User: The target is an archaeal dinitrogenase iron-molybdenum cofactor biosynthesis domain-containing protein.

Target sequence: MTNKVGIPVNGSNVSGPGEGTEIHIFEVENTKYKLVESYENPAIKATSTRGIHMLKSVLSKNVNAIIVSEIGAPGVNFLKNKIKIYYANNMNENEAMEFYINSKLEEITVATHESPHHDGNTHKL

Starting binder: SLEERIDRALYEALKALQERLRVAALALLRAMNEGPEGEKEAERYASEVKVIAEGQEFLIEELERRGSPYLKKARGIIQYLRNARRAQREVQ

Here is the predicted structure of the unmutated complex.
Amino acid sequence: MTNKVGIPVNGSNVSGPGEGTEIHIFEVENTKYKLVESYENPAIKATSTRGIHMLKSVLSKNVNAIIVSEIGAPGVNFLKNKIKIYYANNMNENEAMEFYINSKLEEITVATHESPHHDGNTHKL
Amino acid sequence: SLEERIDRALYEALKALQERLRVAALALLRAMNEGPEGEKEAERYASEVKVIAEGQEFLIEELERRGSPYLKKARGIIQYLRNARRAQREVQ
């Protein structure tokens, strides 16, 4: 069985949906993966809602999941019940795929943030 | 200041361990994909990941205890560490 994973990238580094210059589509079969498509991220040409433009594009490729380094609440809500979202911070795309095929990437179910926020009852990690 | 220098030294050590962790973690993941034939290599690389991860966890705990602003810079390192630990713990 094969599935497809979409990744927004800057060069080879995993990015957020609106921040990547390209979108790379990987096809996964068992424990192997290969790049099957690379194209310009439509978010580059958008004047607003850049992340949503990327997400619409990747959905049109019939992916089963995306891997991002960050995603806001609008993006999480947009993808809810459509495809899974995985978190790969500080990784290039090949590292992310290695973790993905081994089921070692964290799934995102709530938005990620780079702005300061308080983690009142959690470990500071 | 002395406090700034200490925080920077802890963070630089954390970063230095990160490069070693990436090498060991990728080797571990690839060995795990080889099934039974990769079990010896997976165990060796998991042991290496474990030692490096323990070092990073110590440094992160120190940065946390100190309330260091470098924790924000370390977010990506911390996330990578969690992923690597999940792989290591599956083997060990």

Advisor: Every structure and effect on binding here is predicted by computation rather than measured.

User: What does p.Arg22Asp/p.Met32Gln/p.Glu64Tyr do to the binder?

Advisor: It brings a large predicted loss, with no reliable placement on the target. In the starting design, which remains the reference, Arg22 in helix 1 hydrogen-bonds to the backbone of target Asn90 and forms a salt bridge with target Glu95. Aspartate could repel that glutamate, though the other edits may share the blame: Met32 grazes target Asn102 and Lys104, and Glu64 rests against target Lys124.

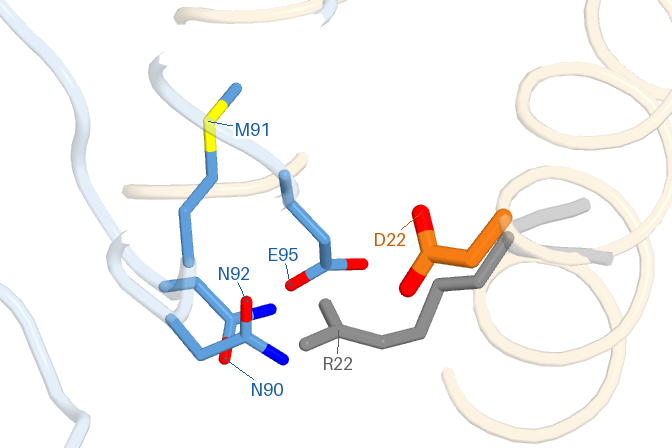
p.Arg22Asp overlaid on the reference pose near target Asn90 and Glu95, with the old side chain gray, the new one orange and target residues blue. In every panel, a dashed line is a polar contact in that particular model; the text counts only contacts that most of the models share.

User: How about p.Ala25Leu/p.Leu26Phe/p.Glu90Lys?

Advisor: Computed binding drops steeply, and the pose becomes uncertain. Binder Ala25 lies just beside target Phe99, and Leu26 rests on target Glu95 and Glu98, so larger side chains may crowd the interface. Binder Glu90 pairs with target Lys104, which lysine could repel. These effects cannot be separated.

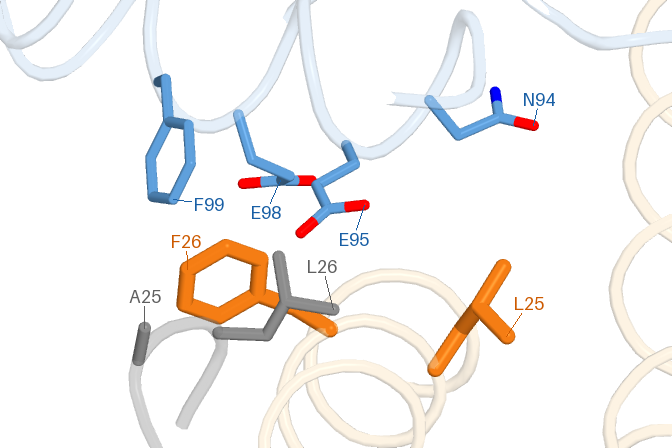
p.Ala25Leu and p.Leu26Phe with target Glu95, Glu98 and Phe99.

User: And p.Gln79Asn, in helix 3?

Advisor: This mutant outperforms in silico and becomes the reference. Both amides lie against target Tyr87 and Asn89, but the shorter asparagine trades a hydrogen bond to target Glu106 for one to the Asn89 backbone. A less flexible side chain bonding to a backbone group plausibly costs less to hold in place.

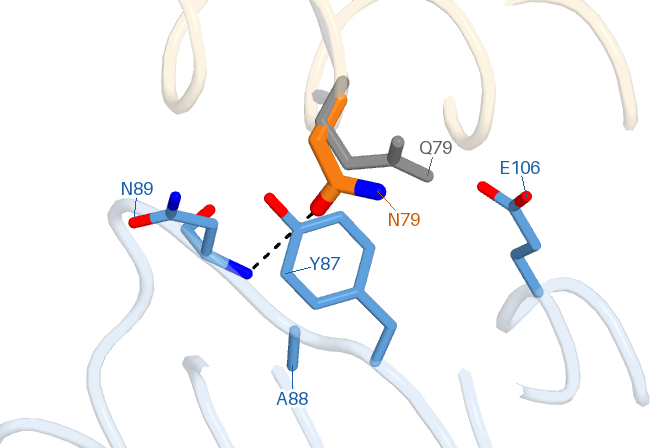
p.Gln79Asn with target Tyr87, Asn89 and Glu106.

User: What happens with p.Arg22Lys?

Advisor: It is predicted to bind more weakly, so arginine stays. Lysine keeps the salt bridge to target Glu95 and the bond to the backbone of target Asn90, but loses the Asn90 side chain, which arginine's branched tip also reaches in this reference. That may be the cost. Binder Tyr80 also loses its hydrogen bond to Glu95.

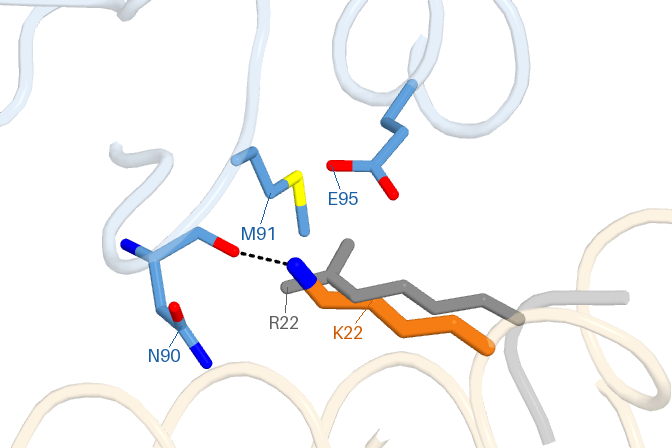
p.Arg22Lys with target Asn90 and Glu95.

User: Does p.Glu90Asp matter?

Advisor: Computed binding is essentially unchanged, and the edit is not kept. From helix 3, either acid lies against target Lys104 and forms a salt bridge, the flexible lysine presumably absorbing the difference in length.

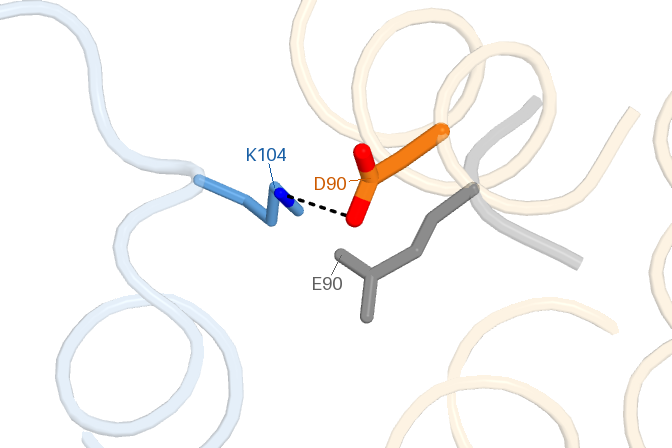
p.Glu90Asp with target Lys104.

User: What about p.Asn33Phe, in helix 1?

Advisor: The mutant comes out far behind in the prediction. Asparagine touches target Thr31 and hydrogen-bonds to target Asn102. Phenylalanine gives up both and leans on target Ile101 and Asn102. The ring cannot replace that hydrogen bond, which suggests this spot suits a small polar residue.

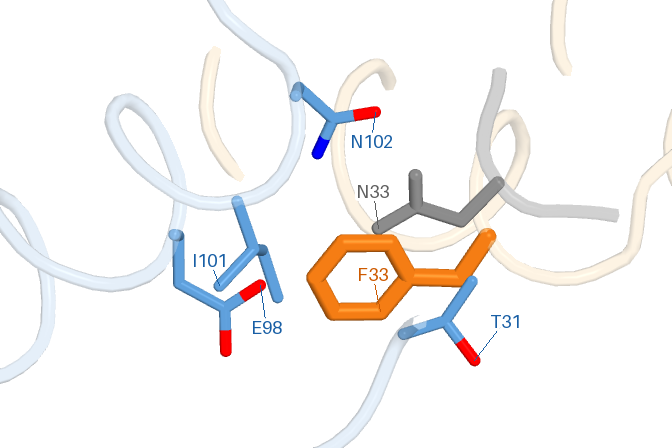
p.Asn33Phe with target Thr31, Ile101 and Asn102.

User: How does p.Arg22His/p.Leu29Ile/p.Ala87Val fare?

Advisor: It underperforms badly in silico. His22 still bonds to the backbone of target Asn90 but misses the side-chain bond, and the salt bridge to target Glu95 becomes a hydrogen bond. Ile29 keeps leucine's contacts with target Phe99 and Asn102 but loses Glu98, while Val87 touches target Lys104 as alanine does. The binder shifts, bringing its Tyr80 onto Asn90 and its Asn83 off target Leu105. No single edit can be blamed.

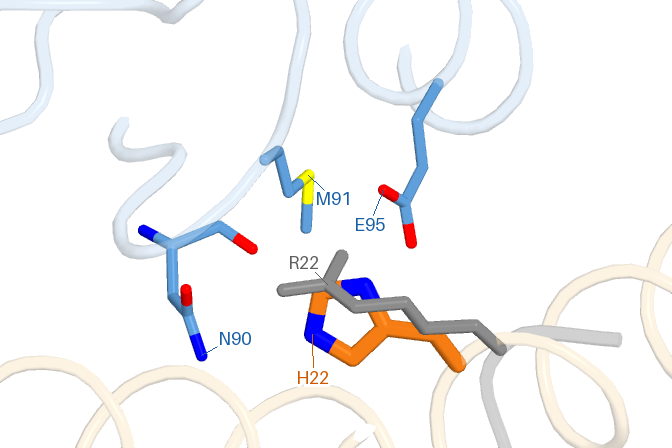
p.Arg22His with target Asn90 and Glu95.

User: And p.Leu26Ala/p.Arg30His/p.Arg86Gln?

Advisor: The predicted loss is large, and no dependable pose emerges. In the reference, Leu26 covers target Glu95 and Glu98, Arg30 forms a salt bridge with Glu98, and Arg86 lies along target Lys104. Shortening all these side chains and removing positive charge probably strips away too much together.

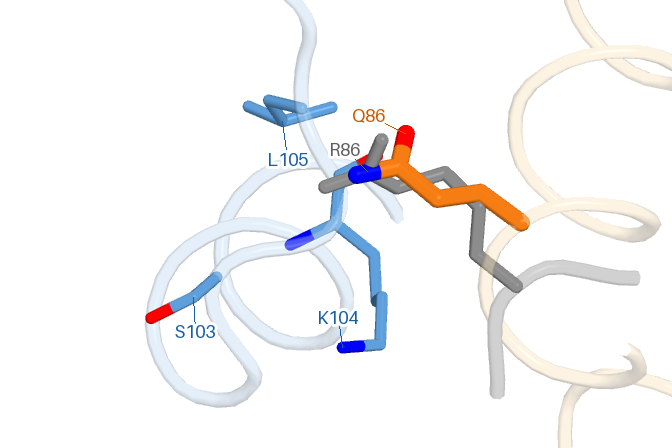
p.Arg86Gln with target Ser103, Lys104 and Leu105.

User: What does p.Arg22Gln do?

Advisor: Computed binding goes down. The neutral glutamine makes only a hydrogen bond to target Glu95, giving up the salt bridge and all contact with target Asn90. It seems too short to span both partners.

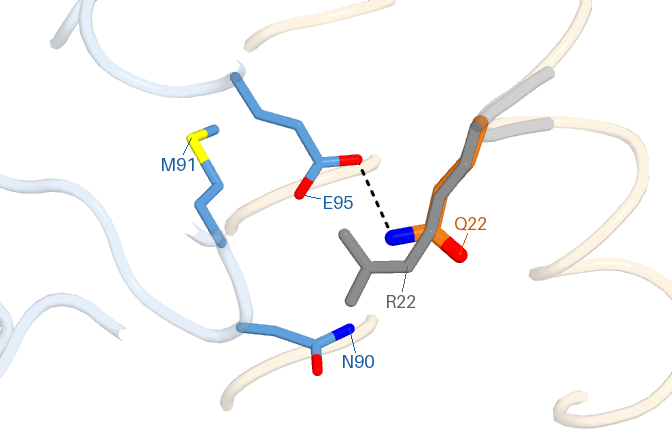
p.Arg22Gln with target Asn90 and Glu95.

User: What is the result of p.Leu29Tyr?

Advisor: It is predicted to bind far more weakly, without a trustworthy pose. Leucine in helix 1 nestles among target Glu98, Phe99 and Asn102, and a rigid tyrosine ring is probably too large for that space.

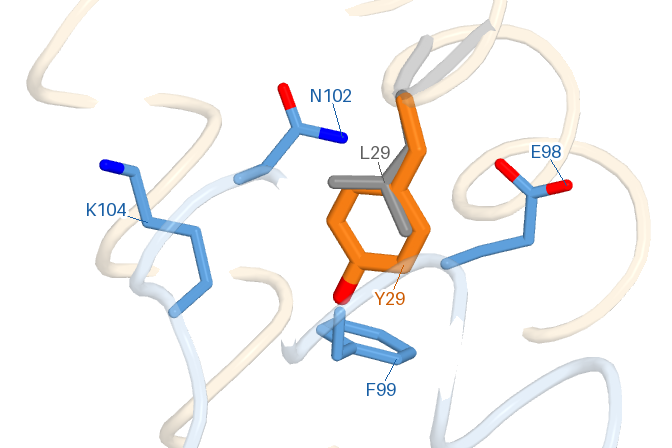
p.Leu29Tyr overlaid on the reference pose near target Glu98, Phe99 and Asn102.

User: And p.Leu26Ile?

Advisor: That gives a predicted gain and is carried forward alongside Asn79. Isoleucine rests on target Glu95 and Glu98 just as leucine does, and binder Tyr80 now also presses against Glu95. The different branching may let these neighbours fit more snugly.

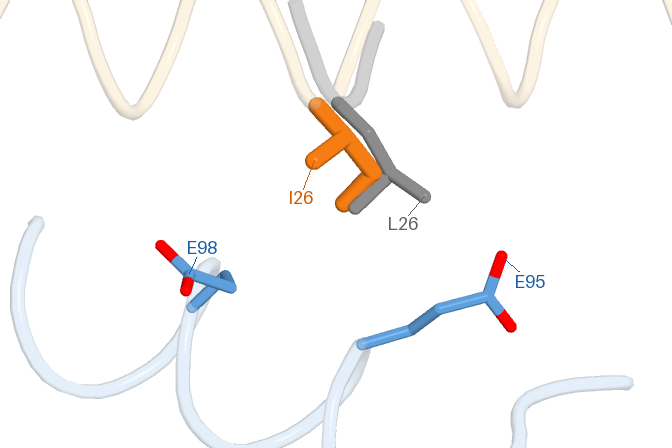
p.Leu26Ile with target Glu95 and Glu98.

User: How about p.Lys72Arg, in helix 3?

Advisor: The prediction hardly moves, so lysine stays. The charge is conserved, and neither side chain makes lasting contact with the target.

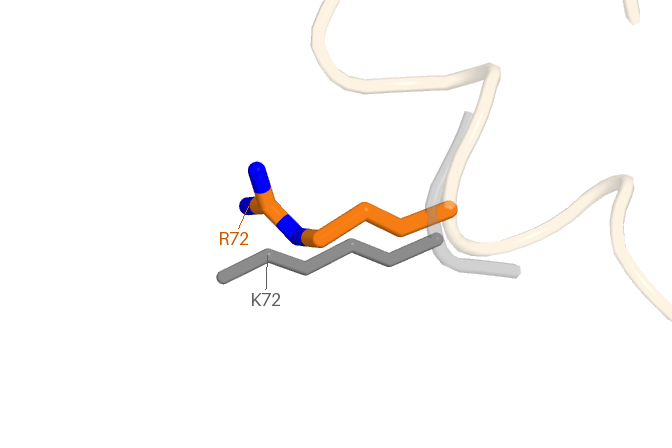
p.Lys72Arg, with no target residue close enough to show.

User: What comes of p.Gln18Asp/p.Arg22Lys/p.Gln92Asn?

Advisor: The mutant draws level in silico and is not adopted. Asp18 hydrogen-bonds to target Asn90, which glutamine only brushes. Lys22 keeps the bonds to Asn90 but loses target Glu95, while binder position 92 stays clear of the target. Binder Asn33 and Tyr80 lose their hydrogen bonds to target Asn102 and Glu95. The firmer hold on Asn90 may offset these losses.

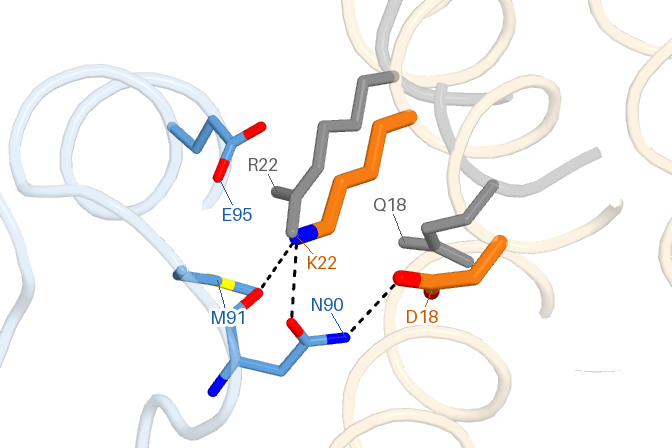
p.Gln18Asp and p.Arg22Lys with target Asn90 and Glu95.

User: And p.Glu19Ala, in helix 1?

Advisor: There is no clear change in computed binding, and the reference stands. Neither residue engages the target, and binder Arg22 loses some close contact with target Asn90 at no evident cost.

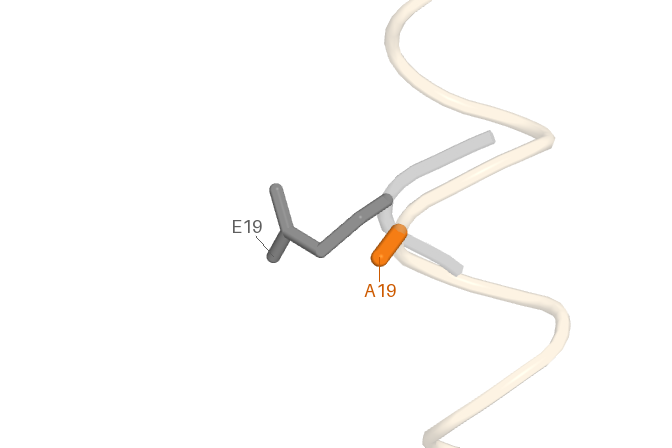
p.Glu19Ala, with no target residue close enough to show.

User: What does p.Val23Pro/p.Glu39Ala/p.Ser47Asp do?

Advisor: It comes out ahead in the prediction, and all three edits join the reference. Position 23 in helix 1 and positions 39 and 47 in helix 2 make no persistent target contact before or after, so contacts do not explain the gain. Proline can bend a helix, but no edit can be credited individually.

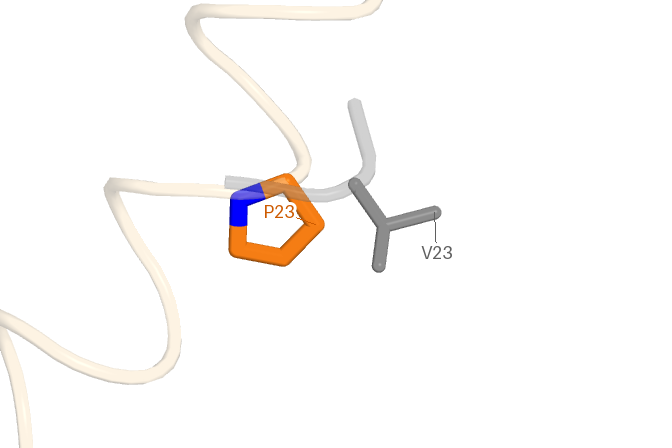
p.Val23Pro, with no target residue close enough to show.

User: How does p.Arg22Lys fare on this reference?

Advisor: Here computed binding holds steady, and arginine is retained. Lysine again keeps the salt bridge to target Glu95 and the backbone bond to target Asn90 while missing the side-chain bond. This time binder Gln18 gains a hydrogen bond to Asn90, which may compensate for what the earlier lysine mutant lacks.

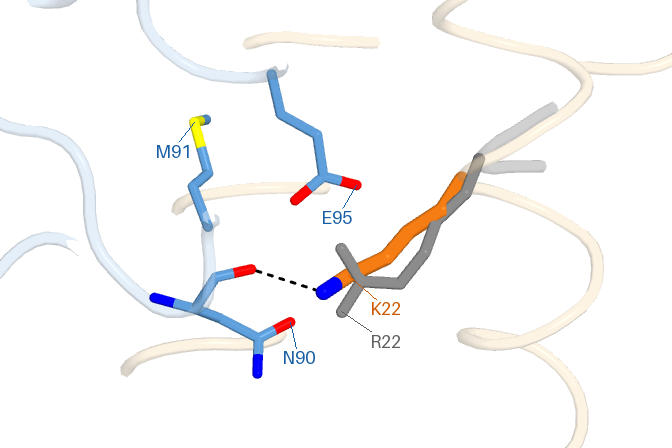
p.Arg22Lys with target Asn90 and Glu95.

User: And p.Glu64Ile, in helix 2?

Advisor: It makes no appreciable difference in silico and is left out. Although Glu64 touches target Lys124 in the starting design, neither it nor isoleucine holds a target contact now.

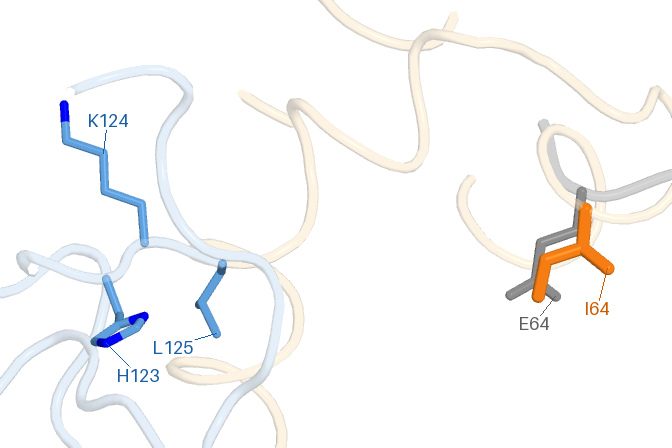
p.Glu64Ile with target His123, Lys124 and Leu125.

User: Which design is best overall, and what does this target want?

Advisor: The best carries p.Val23Pro/p.Leu26Ile/p.Glu39Ala/p.Ser47Asp/p.Gln79Asn. It is predicted to bind far more tightly than the starting design, with a confidently modelled interface.

Final binder: SLEERIDRALYEALKALQERLRPAAIALLRAMNEGPEGAKEAERYADEVKVIAEGQEFLIEELERRGSPYLKKARGIINYLRNARRAQREVQ

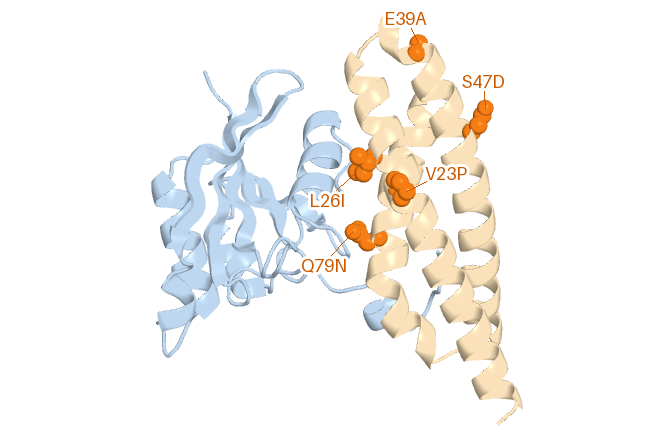
The final complex, with the target pale blue, the binder pale orange and side chains that differ from the start as orange spheres.

The predictions favor an interface built from binder helices 1 and 3. In helix 1, long positive side chains at 22 and 30 meet target Glu95 and Glu98. Arginine is the most dependable at 22, where it also bonds to target Asn90, and lysine matches it only when position 18 helps hold that residue. Medium aliphatic residues suit 26 and 29, with Ile26 on the glutamates and Leu29 against target Phe99, while the small polar Asn33 bonds to target Asn102.

In helix 3, the predictions favor a short amide at 79 for the backbone of target Asn89, and either acid at 90 for target Lys104. Binder Tyr80 and Asn83 cover target Met91 and Phe99, Arg82 pairs with target Glu106, and Arg86 and Ala87 meet Lys104, though none of these is tested alone.

The predictions argue against aromatic rings at binder positions 29 and 33 and glutamine at 22. Reversing the charge at 22 or 90, and greatly enlarging or shrinking 26, also look unwise, but that evidence comes only from combined edits.